Researcher: The target is a restriction system protein Mrr-like N-terminal domain-containing protein from Bacteroidota, possibly just one domain of it. How does the 91-residue minibinder sit on it?

Target: MPEKAPAVIKGGFRKRSLPMSVDYRPMYKIGLVTLILDMVSSGGKSSLNKLHFFVWSLKSAKNREYIKQIIDSNRTEDIVSWGVEPALNKALLLGVAEGLFQLQNGKYALTQRGKQFAGTIQQDKTLFAPEKQFLAAIGKRTVTEKFMSDLTQKISS

Starting design: HEEEEFTEEELEELENYIRFLEQKGQMLKGYIEKKERELIEEEGMSEEEAKERVAEEMRRQGVDIEEEIEEIAEEYAEMSEILEEYLERRR

Predicted starting complex, target first:
């Protein structure tokens, strides 16, 4: 786990060093989804499969390293994003309810307000720094929806 | 259980999540069966040996197979029930 939980506090909120003991995982995951939609989603849209893929990859440096190996080698048989992420589903529901995300034809996209939120996250150099670095290295053209679909088909076959 | 109505977008989210859960379960079961079959047919393992070997590999990757299958099935059943109740109440 990171030493310090990310603080998604902007505008009139104070910056704090206090550990966040309440379940801030929905806000943390909202931040991750925002970044995924902003940085690695061509056309600004991402399927639920792709969101789970990246959220899993961002859980640890070990996961990020493993996913990079799969992408570089195109070795789909070793993909391990099998887990169910109810917390991510709850974060997506909250993000839609807060007007940050929208769902259309099975894909999530940032709203205008979501794009502003992404800009706020990007401006803070310390917020989600390892995650931003990883996502920037991947870019929008590596893990496409076709890549995800092909990956799913190969594993299920 | 409530008399709340889903917005059109919330309903689409629920349907999308249910499809995702179904696909995830099918992928997990298919992957396990494929790996076990490879060990049996290509390396001559017994079914019990192959099952344990695949389970160990998945645990190294942070996945307890039995827990994941059960969790996926439980979540799928819960979400499907919510959707069915809503659709029946709509008409």
């Amino acid at each position: 786990m990171p030493e310090k939980a990310p603080a998604v506090i902007k505008g009139g909120f104070r910056k704090r060093s206090l550990p966040m003991s309440v379940d801030y995982r929905p806000m943390y995951k909202i931040g991750l989804v925002t970044l995924i939609l902003d940085m690695v989603s061509s056309g600004g849209k991402s399927s639920l499969n792709k969101l789970h893929f990246f959220v899993w990859s961002l859980k640890s440096a070990k996961n990020r390293e493993y996913i990079k190996q799969i992408i570089d080698s195109n070795r789909t048989e070793d993909i391990v994003s099998w887990g169910v992420e109810p917390a991510l589903n709850k974060a997506l529901l909250l993000g839609v309810a807060e007007g940050l995300f929208q769902l259309q034809n099975g894909k999530y996209a940032l709203t205008q307000r979501g794009k502003q939120f992404a800009g706020t996250i990007q401006q803070d150099k310390t917020l989600f720094a390892p995650e931003k670095q990883f996502l920037a290295a991947i870019g929008k053209r590596t893990v496409t929806e076709k890549f995800m679909s092909d990956l799913t088909q190969k594993i299920s076959s | 259980h409530e008399e709340e109505e889903f917005t059109e977008e919330e309903l689409e989210e629920l349907e999308n999540y249910i499809r995702f859960l179904e696909q995830k379960g099918q992928m997990l079961k298919g992957y396990i069966e494929k790996k076990e079959r490879e060990l049996i047919e290509e390396e001559g393992m017994s079914e019990e040996e192959a099952k344990e070997r695949v389970a160990e590999e998945m645990r190294r990757q942070g996945v307890d197979i039995e827990e994941e299958i059960e969790e996926i099935a439980e979540e799928y059943a819960e979400m499907s029930e919510i959707l069915e109740e809503y659709l029946e109440r709509r008409r």

Modeller: All structures and binding effects here are computed predictions, not laboratory measurements. The binder lies mainly along its first helix. Glu9 and Glu13 meet the target's Val96 and Leu103, Tyr17 and Phe20 its Leu48, Lys24 and Met27 its Trp82, and Tyr31 its Ile155. Each design is compared with the best so far, the template.

Researcher: Is p.Leu21Gln + p.Glu68Ile likely to harm binding?

Modeller: Yes, likely very harmful. Leu21 in helix 1 rests against the target's Val84, while Glu68 in helix 3 only grazes that loop. No reliable pose emerges. Making a greasy contact polar may be costly, but the substitutions aren't separated.

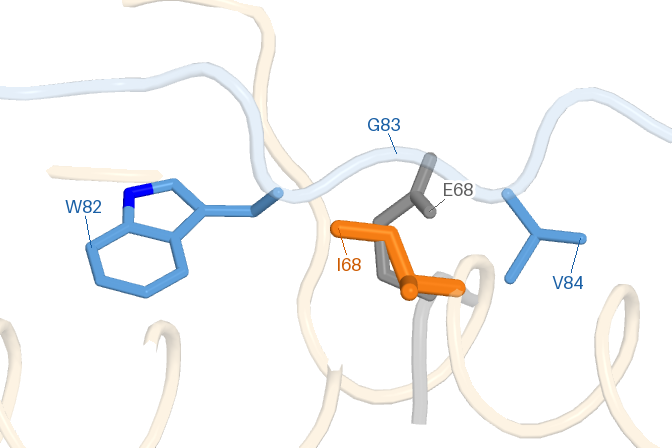
p.Glu68Ile by target Trp82, Gly83 and Val84, with the old side chain gray, the new orange and the target blue. Throughout, dashed lines are the polar contacts of just the one model drawn; the text counts only contacts that most of the models share.

Researcher: Is binding better after p.Glu13Phe, or not?

Modeller: Not. It's predicted to be worse, with no dependable placement. Glu13 lies against the target's Leu93, Val96 and Leu103 and hydrogen-bonds to its Tyr108. Phenylalanine cannot make that bond and may be too bulky.

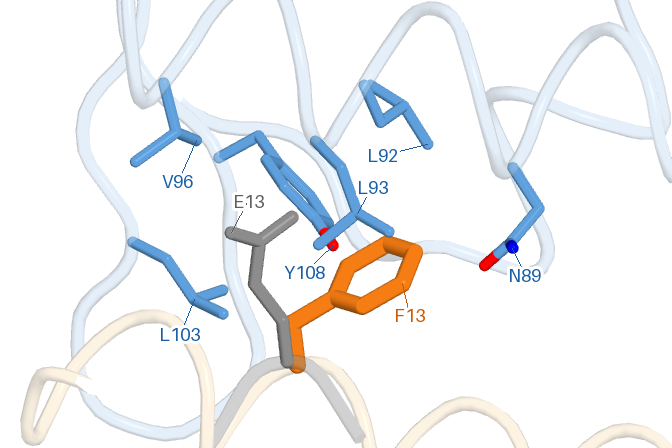
p.Glu13Phe near target Leu93, Val96, Leu103 and Tyr108.

Researcher: Is p.Glu9Gln a neutral change?

Modeller: No, it's predicted to be beneficial, and becomes the template. Gln9 keeps the contact with the target's Val96 but loses a hydrogen bond to its Leu103 backbone. Elsewhere, binder Lys34 gains a bond to the target's Lys154 backbone, and Glu75 reaches its Pro86. An uncharged amide may suit this hydrophobic edge better.

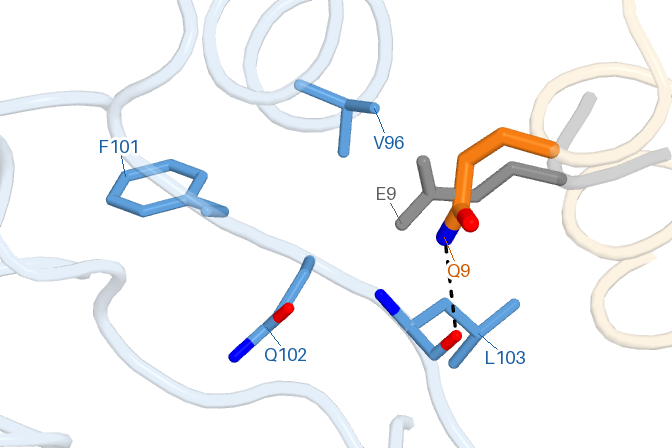
p.Glu9Gln beside target Val96 and Leu103.

Researcher: Is p.Gln61Tyr + p.Glu68Gln likely to be harmful?

Modeller: No, likely beneficial, and both enter the template. In helix 2, Gln61 touches only the target's Ile79. With the pose shifted, Tyr61 lies against its Trp56, Lys62, Tyr66 and Val80, making a backbone hydrogen bond to Trp56. Gln68 settles on the target's Gly83 and bonds to its Val84 backbone. Either the broad ring or the amide could account for the gain.

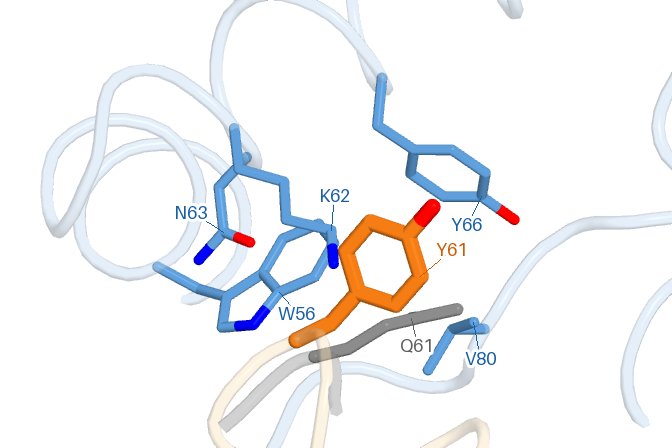
p.Gln61Tyr among target Trp56, Lys62, Tyr66 and Val80.

Researcher: Does p.Lys24Ala + p.Met58Arg improve binding?

Modeller: No, it's predicted to be much worse, and the pose is uncertain. Lys24 stretches along target residues Trp82 to Val84, hydrogen-bonding to the Trp82 backbone, which alanine's side chain cannot do. Met58 in helix 2 covers the target's Val80 and Ser81, where a charge may also be unwelcome.

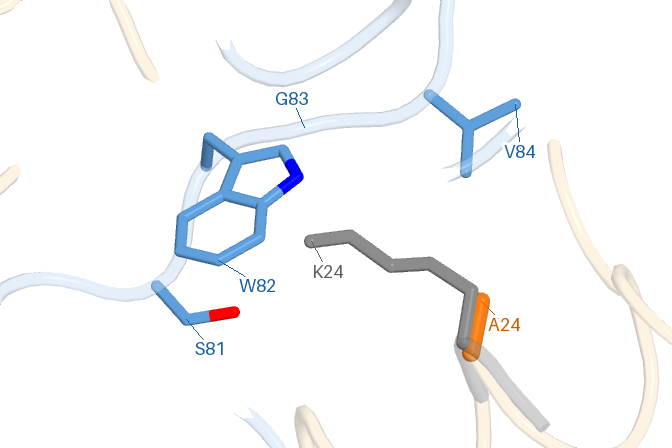
p.Lys24Ala by target Trp82, Gly83 and Val84.

Researcher: Is p.Tyr17His + p.Lys24Leu neutral?

Modeller: No, it's predicted to be severely detrimental, without a trustworthy pose. Histidine offers less surface than Tyr17 does to the target's Leu48 and Asn89. Leucine retains some of Lys24's hydrocarbon but lacks its hydrogen-bonding tip. Either loss might matter.

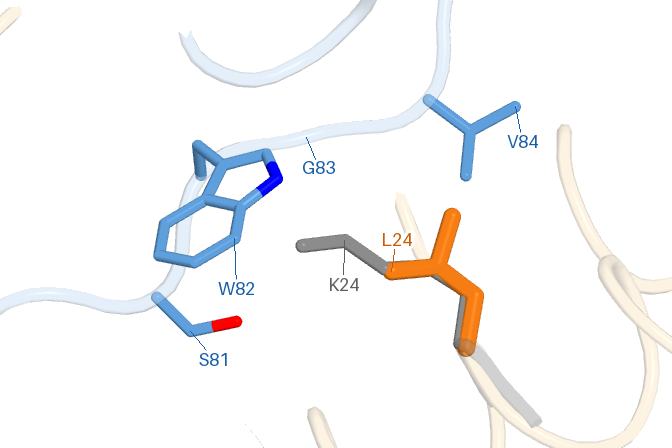
p.Lys24Leu by target Trp82, Gly83 and Val84.

Researcher: Would p.Gln9Trp + p.Tyr61Val hurt binding?

Modeller: Yes, likely a great deal. In the template, Gln9 touches and hydrogen-bonds to the target's Leu103; Trp9 meets its Val96 instead. Val61 keeps only the target's Tyr66 from the tyrosine's broad patch, and the binder shifts. Valine seems too short, though tryptophan may share the blame.

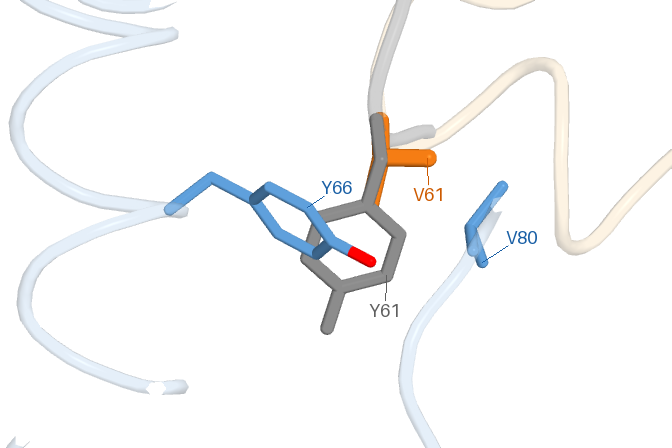
p.Tyr61Val near target Tyr66 and Val80.

Researcher: Is binding better after p.Met27Arg?

Modeller: No, it's predicted to be far worse, with no convincing pose. Met27 nestles against the target's Trp82, Thr152, Ile155 and Ser156. In this template, a charged group may be hard to accommodate on that partly hydrophobic surface.

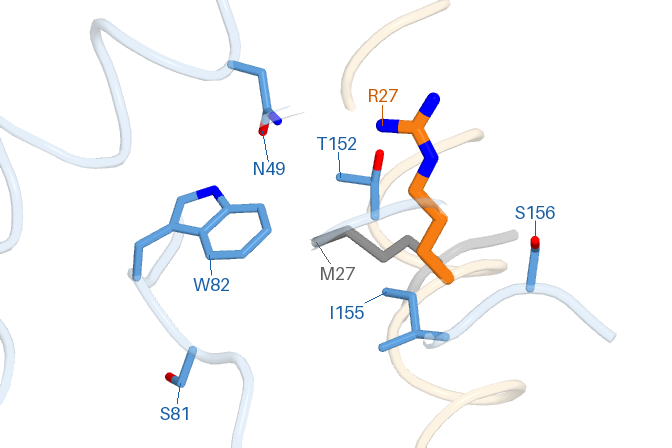
p.Met27Arg near target Trp82, Thr152, Ile155 and Ser156.

Researcher: Is p.Tyr31Phe + p.Tyr61Leu a neutral change?

Modeller: No, it's expected to be detrimental. Tyr31 hydrogen-bonds to the target's Ile79 backbone and contacts its Ile79, Val80, Ser81 and Ile155. Without the hydroxyl, Phe31 keeps only Ile155. Leu61 merely brushes the target's Tyr66, and the pose moves. Hydrophobicity alone seems insufficient to replace this pair of tyrosines.

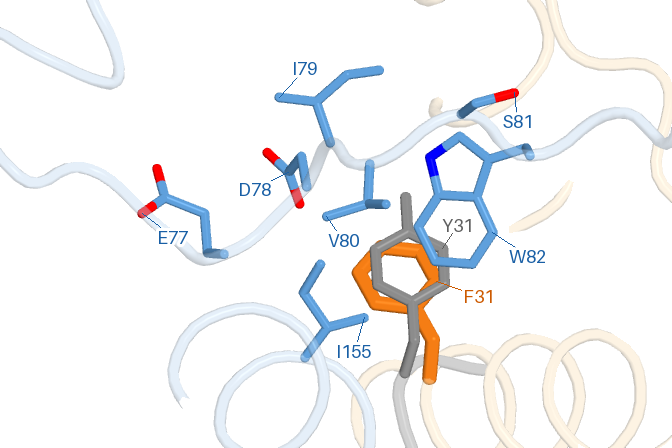
p.Tyr31Phe near target Ile79, Val80, Ser81 and Ile155.

Researcher: Is p.Tyr31Leu + p.Gln68Trp likely to be harmful?

Modeller: Yes, likely very harmful. Leu31 likewise retains just the target's Ile155. Trp68 spreads over its Trp56, Ser81, Trp82 and Gly83 but gives up the Val84 backbone bond. The binder shifts and Gln9 leaves the target's Leu103, so the added surface apparently cannot offset the losses.

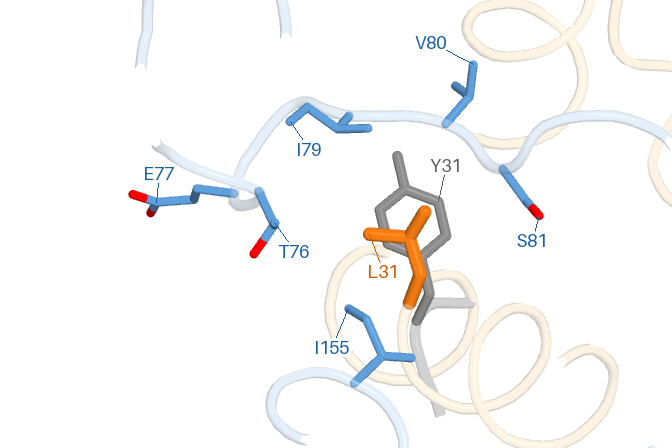
p.Tyr31Leu near target Ile79, Val80, Ser81 and Ile155.

Researcher: Does p.Tyr17Asp make binding better, or not?

Modeller: Not. The prediction is much worse. Asp17 still touches the target's Leu48, loses its Asn89 and hydrogen-bonds to its Tyr108, but in a different pose altogether. A short, charged side chain probably cannot seat helix 1 as the ring does.

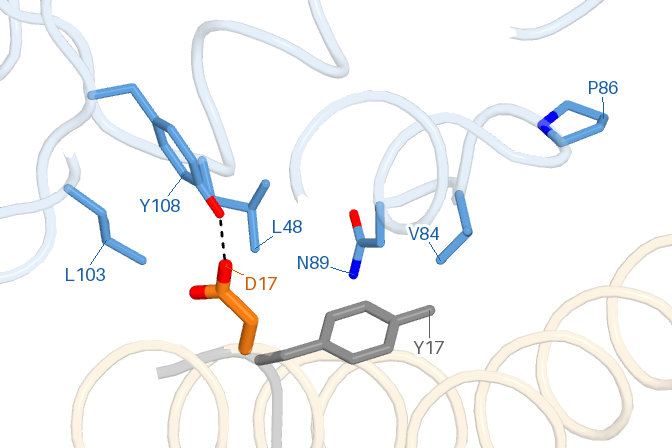
p.Tyr17Asp near target Leu48, Asn89 and Tyr108.

Researcher: Is p.Gln9Met + p.Glu12Arg neutral for binding?

Modeller: No, it's predicted to be strongly detrimental. Met9 stays on the target's Leu103 without the hydrogen bond. Glu12 rests on that leucine and bonds to the target's Asn105 backbone, whereas Arg12 hardly makes contact. Losing these polar anchors may explain why the binder shifts and Met27 leaves the target's Trp82.

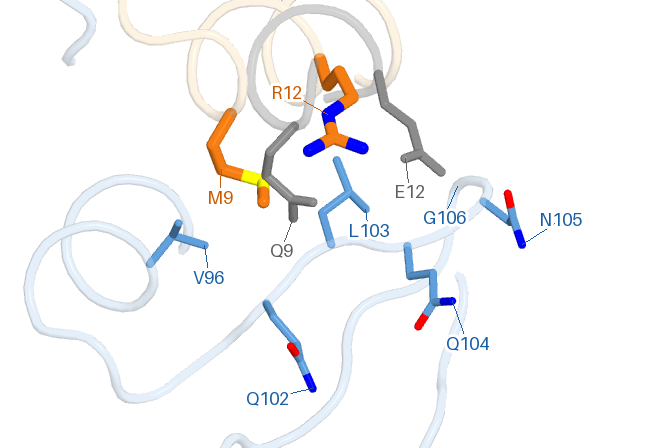
p.Gln9Met + p.Glu12Arg near target Leu103 and Asn105.

Researcher: Is p.Gln68Phe likely to damage binding?

Modeller: Yes, likely severely. Phe68 still touches the target's Gly83 but loses the Val84 backbone bond. The pose shifts, taking binder Gln9 and Asn16 off the target's Leu103. This lone substitution suggests the exposed backbone prefers an amide partner to a ring.

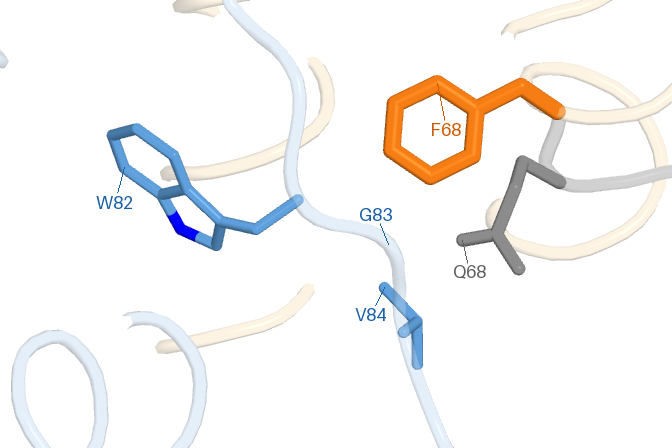
p.Gln68Phe by target Trp82, Gly83 and Val84.

Researcher: Is binding better with p.Phe20Val?

Modeller: No, it's predicted to be far worse, and the binder finds no reliable placement. Phe20, midway along helix 1, spans the target's Leu48, Asn49, His52 and Val84. Valine is hydrophobic too, but presumably too small to bridge them.

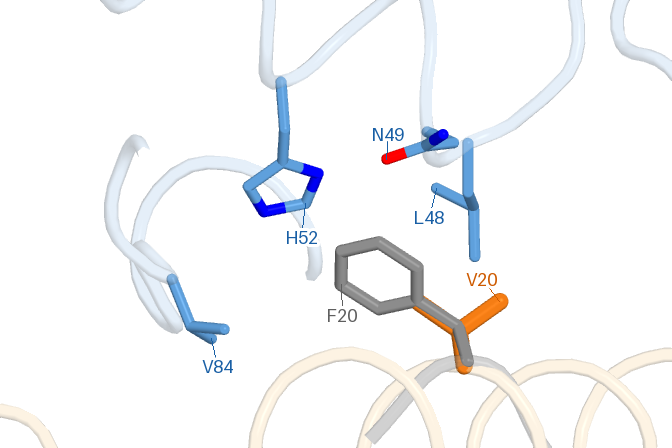
p.Phe20Val among target Leu48, Asn49, His52 and Val84.

Researcher: Is p.Tyr61Gln + p.Gln68Phe neutral?

Modeller: No, it's predicted to be very detrimental. In a shifted pose, Gln61 abandons the tyrosine's patch and skims the target's Asp78 and Ile79, while Phe68 only grazes its Val84. Phe68 fares badly alone, so the cost of reverting position 61 is unclear.

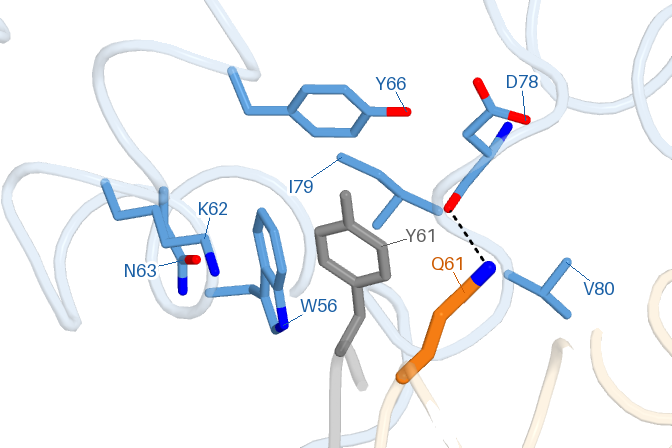
p.Tyr61Gln near target Trp56, Tyr66, Asp78 and Ile79.

Researcher: Is p.Gln9Glu + p.Lys24Ser likely to be harmful?

Modeller: Yes, likely very harmful, with the pose unresolved. Glu9 is compatible with a defined pose in the starting design, so suspicion falls more on Ser24, probably too short to reproduce lysine's grip on the target's Trp82 loop.

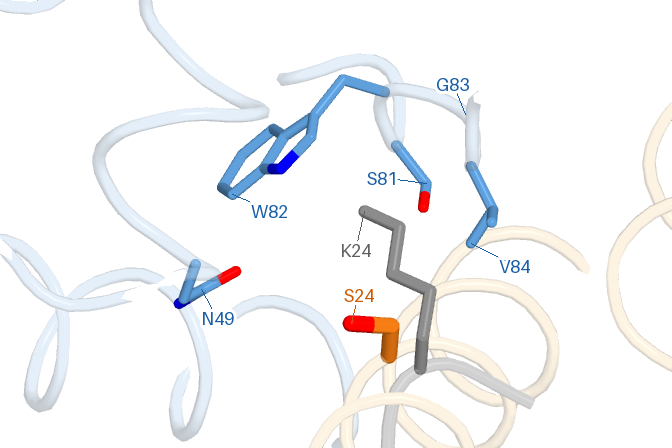
p.Lys24Ser by target Trp82, Gly83 and Val84.

Researcher: Is binding better after p.Met27Arg + p.Glu71Met, or not?

Modeller: Better, yes, by a large predicted margin, and this becomes the template. Arg27 gives up the target's Trp82 and Ile155 but keeps Thr152 and Ser156, adding a backbone hydrogen bond to Ser156. In helix 3, Glu71 scarcely reaches the target's Pro86, whereas Met71 lies against it, a sensible nonpolar pairing. Since Arg27 alone fares badly, Met71 makes the difference, though whether it needs the arginine is unknown.

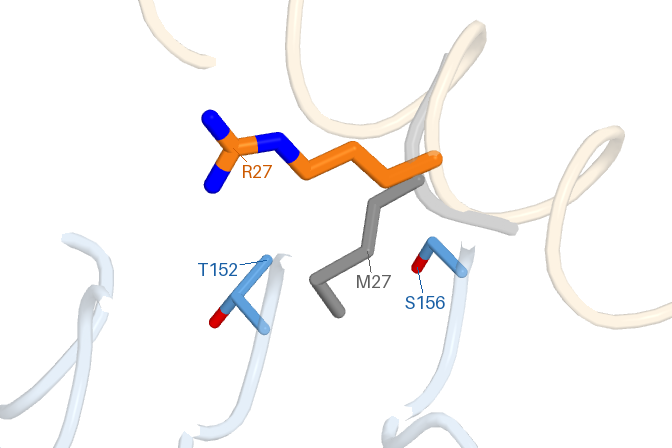
p.Met27Arg beside target Thr152 and Ser156.

Researcher: Is p.Asn16Asp + p.Leu28Asn a neutral change?

Modeller: No, it's predicted to be strongly detrimental. Asn16 rests on the target's Leu103, but Asp16 makes only glancing contacts there. Asn28 hydrogen-bonds to the target's Ser81, which Leu28 just brushes, and touches its Trp82. Yet the pose shifts, and Lys24 and Arg27 lose their hydrogen bonds. Charge beside a leucine, or lost hydrophobic bulk, could be responsible.

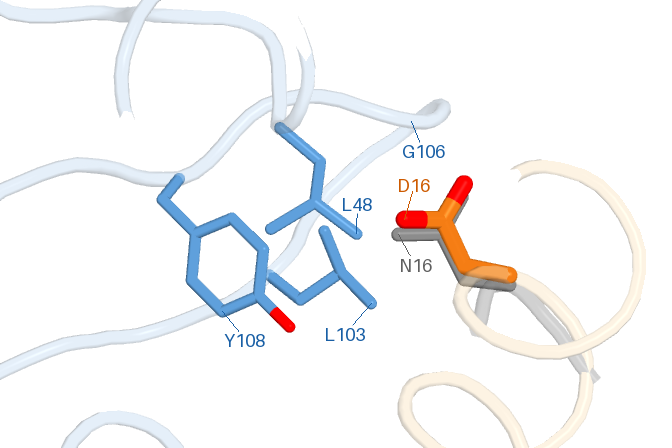
p.Asn16Asp near target Leu48, Leu103, Gly106 and Tyr108.

Researcher: Which design comes out best overall?

Modeller: The one carrying p.Glu9Gln + p.Met27Arg + p.Gln61Tyr + p.Glu68Gln + p.Glu71Met. It is predicted to bind far better than the start, with a confidently modelled interface.

Final design: HEEEEFTEQELEELENYIRFLEQKGQRLKGYIEKKERELIEEEGMSEEEAKERVAEEMRRYGVDIEEQIEMIAEEYAEMSEILEEYLERRR

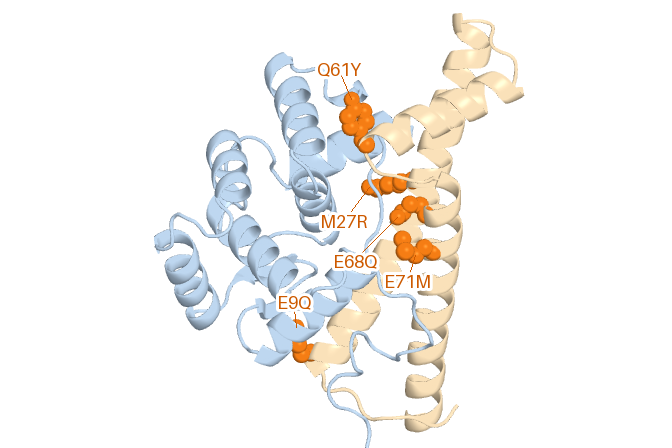
The whole final complex, target pale blue and binder pale orange, with side chains that differ from the start as orange spheres.

Researcher: What does this target want from a binder?

Modeller: The predictions favor aromatic rings at binder positions 17 and 20, facing the target's Asn89, Leu48 and His52, with Gln9 and Glu13 by its Val96. The target's loop from Val80 to Val84 appears to want long side chains that both pack and hydrogen-bond to backbone, as Lys24 and Gln68 do. Tyrosines at 31 and 61 flank that loop, and Met71 covers the target's Pro86, although these preferences come from paired substitutions.

They disfavor shrinking the rings, shortening Lys24, putting phenylalanine at 13 or 68, and introducing Arg27 without Met71. A new local contact is seldom predicted to pay when the rest of the interface slips.